# Editing a minibinder against a DUF5615 domain-containing protein

Near the C-terminus of this DUF5615 domain-containing protein from Methylobacterium, arginines alternate with aliphatic residues along a strand, and acidic residues lie at either end. Such a site poses a mixed chemical problem: covering nonpolar groups is favorable, but taking water away from the charges beside them is costly.

Target sequence: MKLVVDMNLSIAWIDALERRGFTAAHWSTIGPQDATDEAIMEWARANGAIVLTRDLDFGAALTRNALIAPSVIQLRCGRVELERHLALVTRVLSEHGGPLEIGAIITIEDERVRVRILDPNPIS

Starting minibinder, 70 residues: QKKVLSDEKNRVRYDIEILDPKTGETAYFTLIANPKTKEAIVESESGTMSAEEIREAIEKDAADLGLILQ

The predicted pose of the binder on its target:
């Protein structure tokens, strides 16, 4: 399982995730700092990476375009605290690894974790 | 696996799980959406959260996905 961390989260997330056994890269080491959300999503899709971000626009773009990839973990919290939110992110990765490899939108809120599993075979 | 809104060929299924990590309470529901019109229906719902909490979660998730609940 491989993560790409968006520009709106600090590079400190990379070492923290790697200490927990996850492969991660910060977008600043991959592409332009002014890249669009769509460019980041296209890179993530092509590379089988899960996007970790504070931006809700990633999930909205998936639904707007009827896409199932990349999987996205969105931190919708007032204040991101690395230790606390890292524990939730790593729990999500371990508990929902299968859906995250195929297509899921996960939103971590102050009081709740929301997991939206995207169905690759729409009802016909 | 059939649910119909307004266009059978352009539907998306969202299987959603909400977890409160402090209490362990859950809500589970399925939204069937037309990605072009953004219309969606609730196909199923369950969980240990109250009916009111599940309804609030459904409305919040639909709004976050840019969907219009029918």
């Amino acid at each position: 399982m491989k993560l790409v961390v968006d520009m709106n989260l600090s590079i400190a997330w990379i070492d923290a995730l790697e200490r927990r056994g996850f492969t991660a890269a910060h977008w600043s080491t991959i592409g332009p700092q002014d890249a669009t959300d769509e460019a980041i999503m296209e890179w993530a899709r092509a590379n089988g990476a899960i996007v970790l971000t504070r931006d809700l626009d990633f999930g909205a773009a998936l639904t707007r375009n009827a896409l199932i990839a990349p999987s996205v973990i969105q931190l919708r919290c007032g204040r991101v605290e690395l230790e606390r939110h890292l524990a939730l992110v790593t729990r999500v990765l371990s508990e929902h690894g299968g859906p995250l490899e195929i297509g899921a939108i996960i939103t971590i809120e102050d009081e709740r974790v929301r997991v939206r599993i995207l169905d690759p075979n729409p009802i016909s | 696996q059939k649910k119909v809104l307004s266009d059978e060929k352009n539907r998306v299924r969202y299987d959603i799980e909400i977890l409160d990590p402090k209490t362990g309470e859950t809500a589970y529901f399925t939204l069937i959406a037309n990605p072009k019109t953004k219309e969606a229906i609730v196909e199923s719902e369950s969980g240990t959260m109250s009916a009111e909490e599940i309804r609030e979660a459904i409305e919040k998730d639909a709004a976050d996905l840019g969907l219009i609940l029918q």

All structures and binding effects described here were predicted by computation, and none was measured in a laboratory. Each step edited the running best and was ranked against it, beginning with the starting design, which could not be placed reliably on the target.

## 1. D15E

The edit lengthened D15, in the binder's first strand, by a methylene and kept its charge. Without a reliable starting pose, the aspartate had no assignable contacts. With D15E in place, predicted binding stayed about level.

The variant's position on the target was also uncertain, so there were no contacts to interpret. The starting design remained the running best.

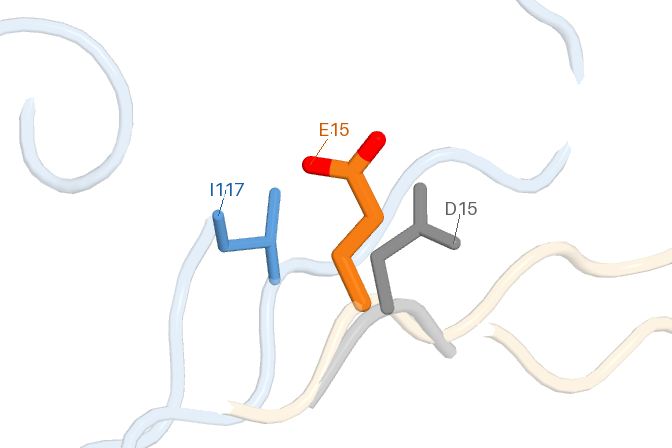
Binder edit D15E near target I117, with the old side chain in gray, the new one in orange and the target in blue. Each close-up shows one of several predicted models, with close polar atoms joined by dashes; only those that persist from model to model count as bonds in the text.

## 2. E53F

Binder E53, a helix residue whose contacts were likewise unknown, became phenylalanine. With E53F introduced, the computed affinity of the binder for the target rose.

The complex now had a credible pose, in which F53 lay against target R112. An aromatic ring can cover the flat guanidinium group or aliphatic stem of an arginine, which may explain the gain. E53F was carried forward.

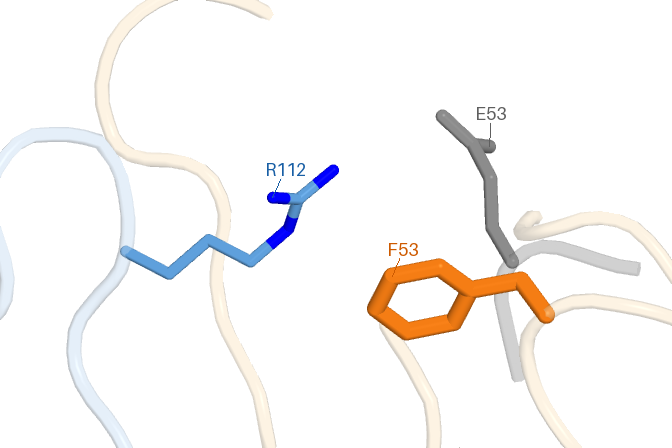
Binder edit E53F beside target R112.

## 3. A57R and L65F

Two binder helix residues were enlarged: A57, which only grazed target R114, and L65, which rested on target T63. Predicted affinity after A57R and L65F stood below that of the running best.

No dependable pose emerged. The new arginine may have been repelled by target R114, or the ring may have fitted poorly near target T63, but the effects could not be separated. Neither edit was kept.

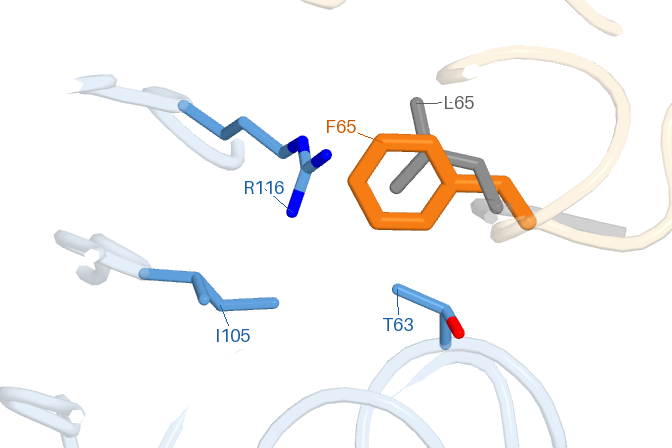
Binder edit L65F, with the variant laid onto the earlier design's pose, near target T63, I105 and R116.

## 4. I16E

Binder I16, in the first strand, packed against target R116 and was replaced with glutamate. I16E was a large loss for predicted binding.

The variant could not be placed with confidence. Although an acid beside an arginine looks attractive, the isoleucine probably supplied nonpolar packing in a spot where a carboxylate would pay heavily for losing water. I16 was retained.

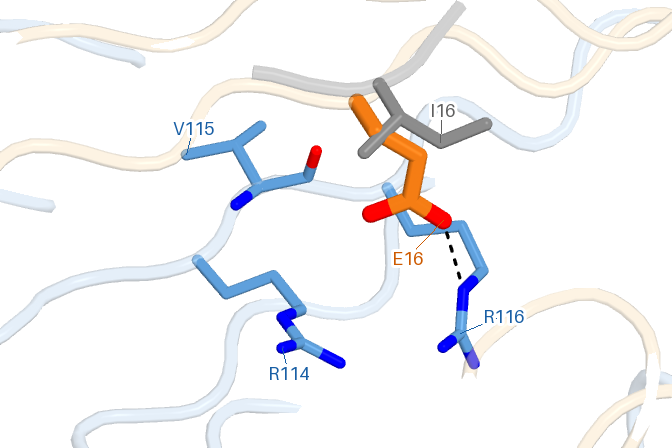
Binder edit I16E with target R114, V115 and R116.

## 5. D15L and I18V

Both edits fell in the binder's first strand. D15 touched target I117 and shared a backbone hydrogen bond with it, while I18 lay against target R112 and R114. The modelled effect of D15L and I18V on binding, judged against the running best, was roughly neutral.

L15 and V18 preserved those contacts. Elsewhere, salt bridges appeared between binder K60 and target E109 and between binder D64 and target R76, without a net benefit. This step alone could not distinguish two harmless edits from opposing effects. The running best was unchanged.

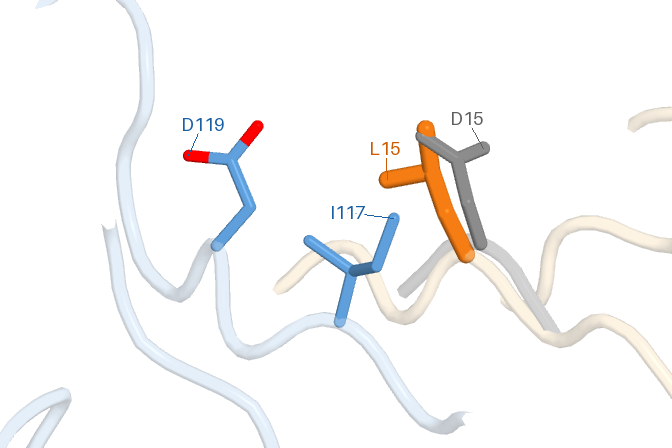
Binder edit D15L near target I117 and D119.

## 6. I18V

Here I18V was made alone, removing one carbon from the binder side chain that met target R112 and R114. The predicted outcome of I18V for engagement of the target was a loss.

Valine still reached both arginines, so the contacts did not explain the drop, although a smaller side chain may have packed less fully. By comparison, D15L appeared to have offset this cost in step 5. The edit was not kept at this step.

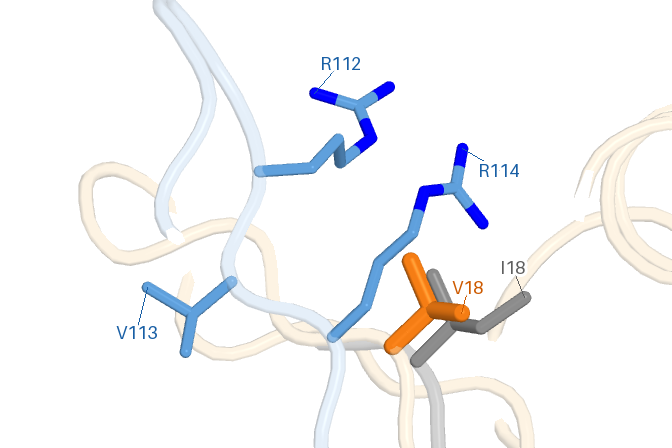
Binder edit I18V with target R112, V113 and R114.

## 7. I18S

Binder I18, still resting on target R112 and R114, was changed to a small, polar serine. With I18S in place, computed binding fell.

This variant had no well-defined pose. Together with the valine result, that suggested nonpolar bulk was useful against these arginines. The running best kept its isoleucine.

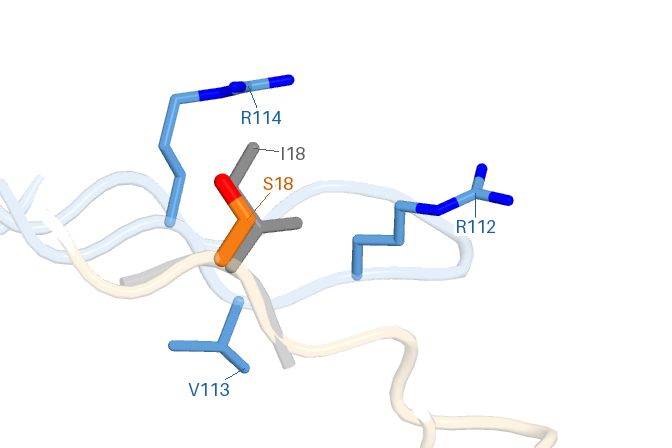
Binder edit I18S, with the variant overlaid on the earlier design's pose, near target R112, V113 and R114.

## 8. F53D

Binder F53, the helix residue lying against target R112, became aspartate. With F53D introduced, the predicted affinity of the binder for the target fell.

The binder's placement became uncertain. Both acids tried here had now ranked below phenylalanine, suggesting that a broad nonpolar surface served better than a charge complementary to the arginine. F53 stayed.

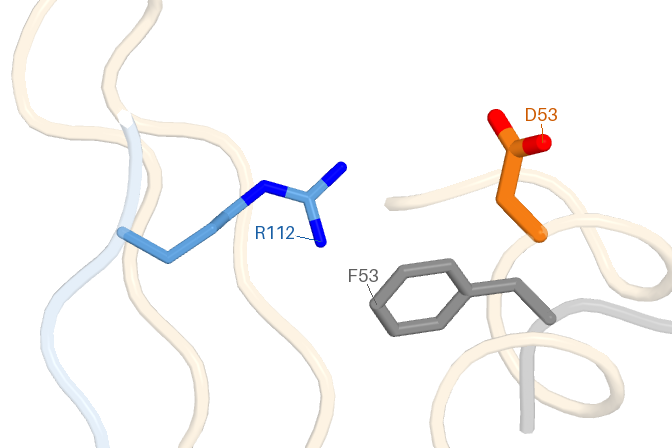
Binder edit F53D beside target R112.

## 9. D64Q and L65S

In the binder helix, D64 packed against target R116 and formed a salt bridge with it, while L65 touched target T63. Both became neutral polar residues. Modelled affinity after D64Q and L65S stood below that of the running best.

No trustworthy pose was available. Glutamine removed the charge and serine removed most of a nonpolar side chain, so either or both could have been responsible. The pair was dropped.

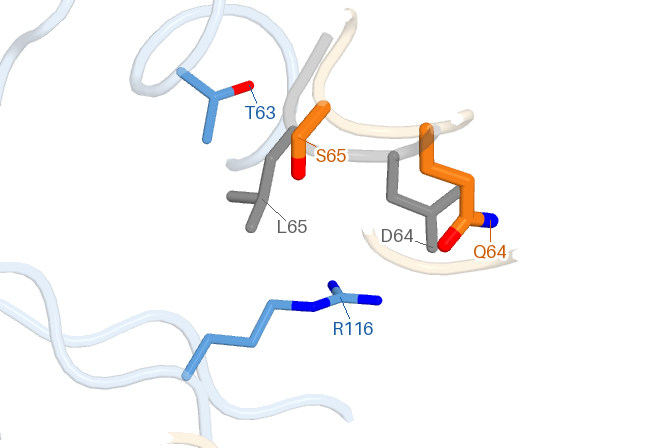
Binder edits D64Q and L65S, with the variant laid onto the earlier design's pose, near target T63 and R116.

## 10. D61N

Binder D61, also in the helix, lay against target R114 and formed salt bridges with target R114 and R116. Asparagine offered nearly the same shape without the charge. D61N was a loss for computed binding.

The variant could not be positioned reliably. Because size barely changed, the likeliest cause was the missing negative charge beside the arginines. D61 was retained.

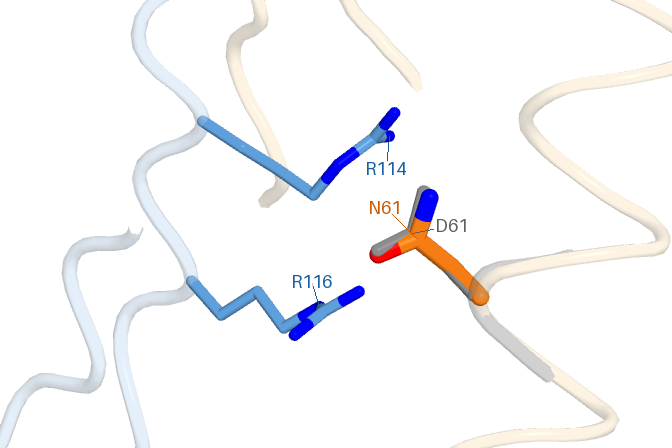
Binder edit D61N, with the variant overlaid on the earlier design's pose, near target R114 and R116.

## 11. D64S

Binder D64, which touched target R116 and paired with its charge, was changed to serine. The predicted effect of D64S on binding, judged against the running best, was a large reduction.

Again the pose was unresolved. This single edit pointed to the salt bridge as important, consistent with step 9, where the same charge had been removed. D64 stayed.

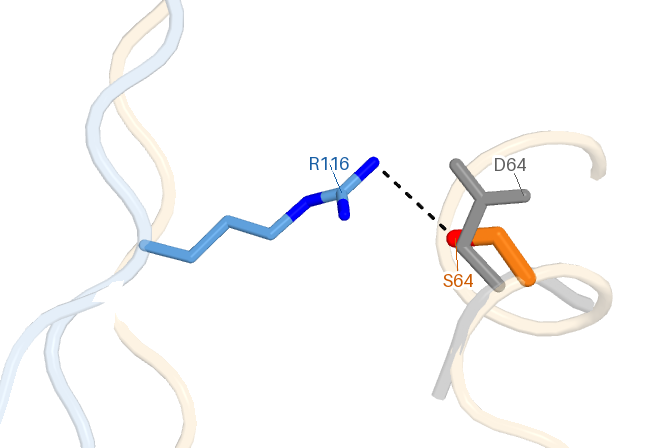
Binder edit D64S beside target R116.

## 12. Y14W and I18V

In the binder's first strand, Y14, which touched target L118, became tryptophan, and I18, against target R112 and R114, became valine. The computed outcome of Y14W and I18V for engagement of the target was a large improvement.

W14 spread across target T63, I105, R116, I117 and L118 and hydrogen-bonded to T63, while V18 still met both arginines. Binder V12 gained contact with target L118, binder K60 formed a salt bridge with target E109, and binder L65 shifted from target T63 to G59.

This variant differed from that of step 6 only by Y14W, so the gain was attributable to the tryptophan. Its larger ring probably covered a mostly nonpolar patch that tyrosine had reached only at the edge. Both edits were carried forward.

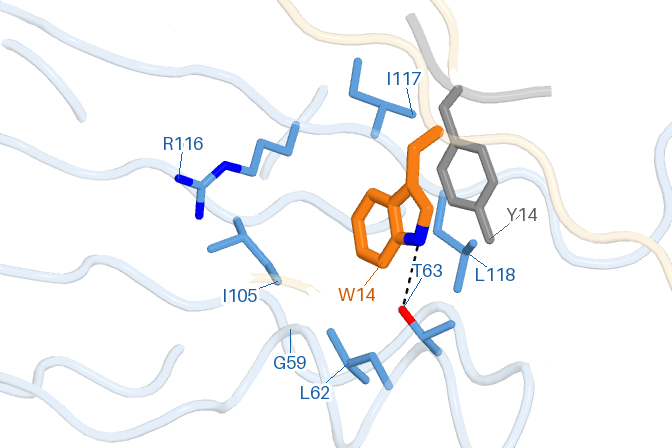
Binder edit Y14W among target G59, L62, T63, I105, R116, I117 and L118.

## 13. D15L

Binder D15, whose backbone was hydrogen-bonded to that of target I117, became leucine in the new running best. With D15L in place, predicted binding fell sharply.

The binder adopted a different pose, with L15 packing against target V115 and making its backbone hydrogen bond there instead. The same edit had been tolerated in step 5, alongside binder Y14, so its effect apparently depended on the neighboring residue. The shift may have disturbed the fit around binder W14, but the contacts did not show why it occurred. D15 was retained.

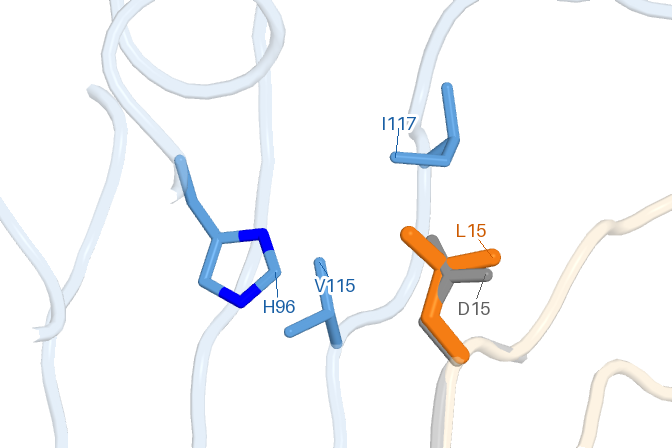
Binder edit D15L, with the old binder laid onto the variant's pose, near target H96, V115 and I117.

## 14. P21L

Binder P21, in the loop after the first strand, made only glancing contact with target E111 and R112. With P21L introduced, the modelled affinity of the binder for the target rose.

L21 packed against target L88, E111, R112 and V113 and formed a backbone hydrogen bond with E111. Proline lacks an amide hydrogen and restricts the backbone, so replacing it plausibly extended the strand pairing as well as the packing.

Elsewhere, binder R13 gained a salt bridge with target D119, which also came close to the like charge of binder D15. Binder V12 lost contact with target P120, and binder W14 lost its packing and hydrogen bond with target T63. P21L was carried forward.

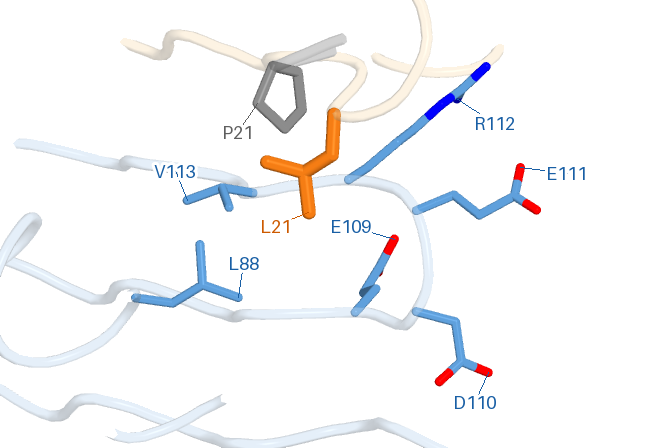
Binder edit P21L with target L88, E109, D110, E111, R112 and V113.

## 15. L21I

Binder L21, which touched target L88, E111, R112 and V113, was exchanged for its isomer isoleucine. Predicted affinity after L21I stood about level with that of the running best.

I21 kept the backbone hydrogen bond and the packing along target E111 to V113, but no longer reached target L88. That contact therefore seemed dispensable, and the features shared by both isomers more likely explained the advantage over proline. L21 stayed.

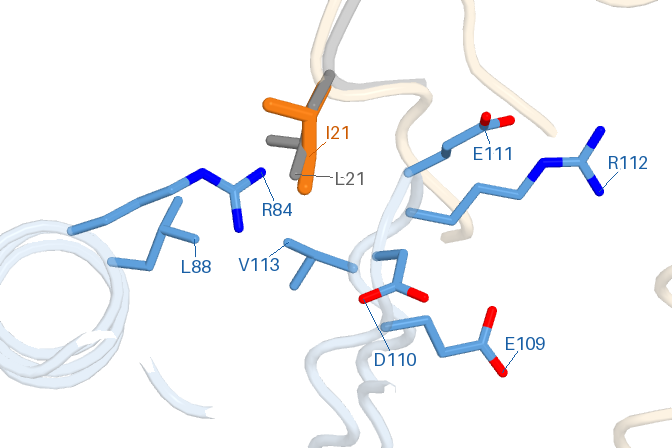
Binder edit L21I with target R84, L88 and E109 through V113.

## 16. L65V

Binder L65, a helix residue that now only brushed target I105, was shortened to valine. L65V was a loss for modelled binding.

V65 touched target T63, and binder A57 gained a backbone hydrogen bond to target R114. Binder W14 regained target T63 but lost target L62 and I117. Leucine may have helped to seat the tryptophan, and valine is also less suited to a helix. The edit was dropped.

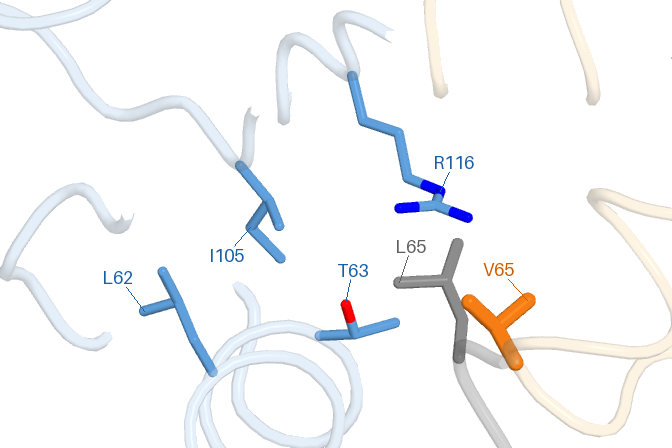
Binder edit L65V near target L62, T63, I105 and R116.

## The resulting design

The best design overall came from step 14 and carried Y14W, I18V, P21L and E53F. It ranked far above the start in predicted binding, and its interface was modelled with confidence.

Final sequence: QKKVLSDEKNRVRWDIEVLDLKTGETAYFTLIANPKTKEAIVESESGTMSAEFIREAIEKDAADLGLILQ

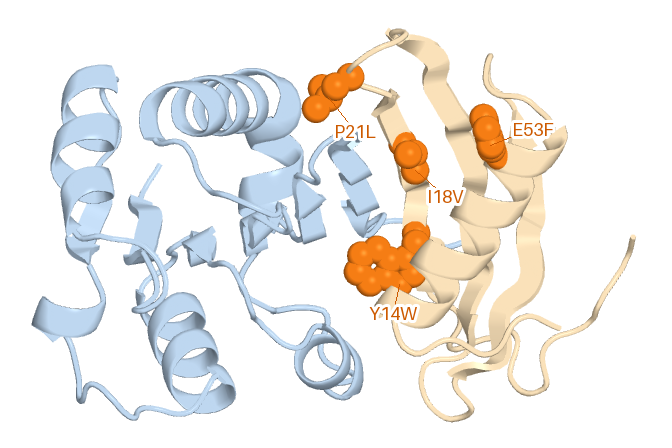
The whole final complex, with the target in pale blue, the binder in pale orange and the side chains that differ from the start as orange spheres.

## What this target wants from a binder

The predictions favored a binder strand paired with the target's backbone, joining binder R13, D15, E17, L19 and L21 to target D119, I117, V115, V113 and E111, respectively. They favored tryptophan at binder position 14, over the patch around target L62, I105 and L118, and leucine or isoleucine in place of proline at position 21.

The target's arginines were best met in two ways. Nonpolar side chains at binder positions 16 and 18 packed against them, with isoleucine preferred to valine at 18 in the only direct comparison. Aspartates at binder positions 61 and 64 supplied countercharge from the helix to target R114 and R116. Phenylalanine was favored at binder position 53, although it was not among the final interface contacts.

The predictions argued against acids at binder positions 16 and 53, despite the nearby arginines, and against neutralizing binder D61 or D64. They also disfavored serine at binder position 18, shortening binder L65, and leucine at binder position 15 once the neighboring tryptophan was present.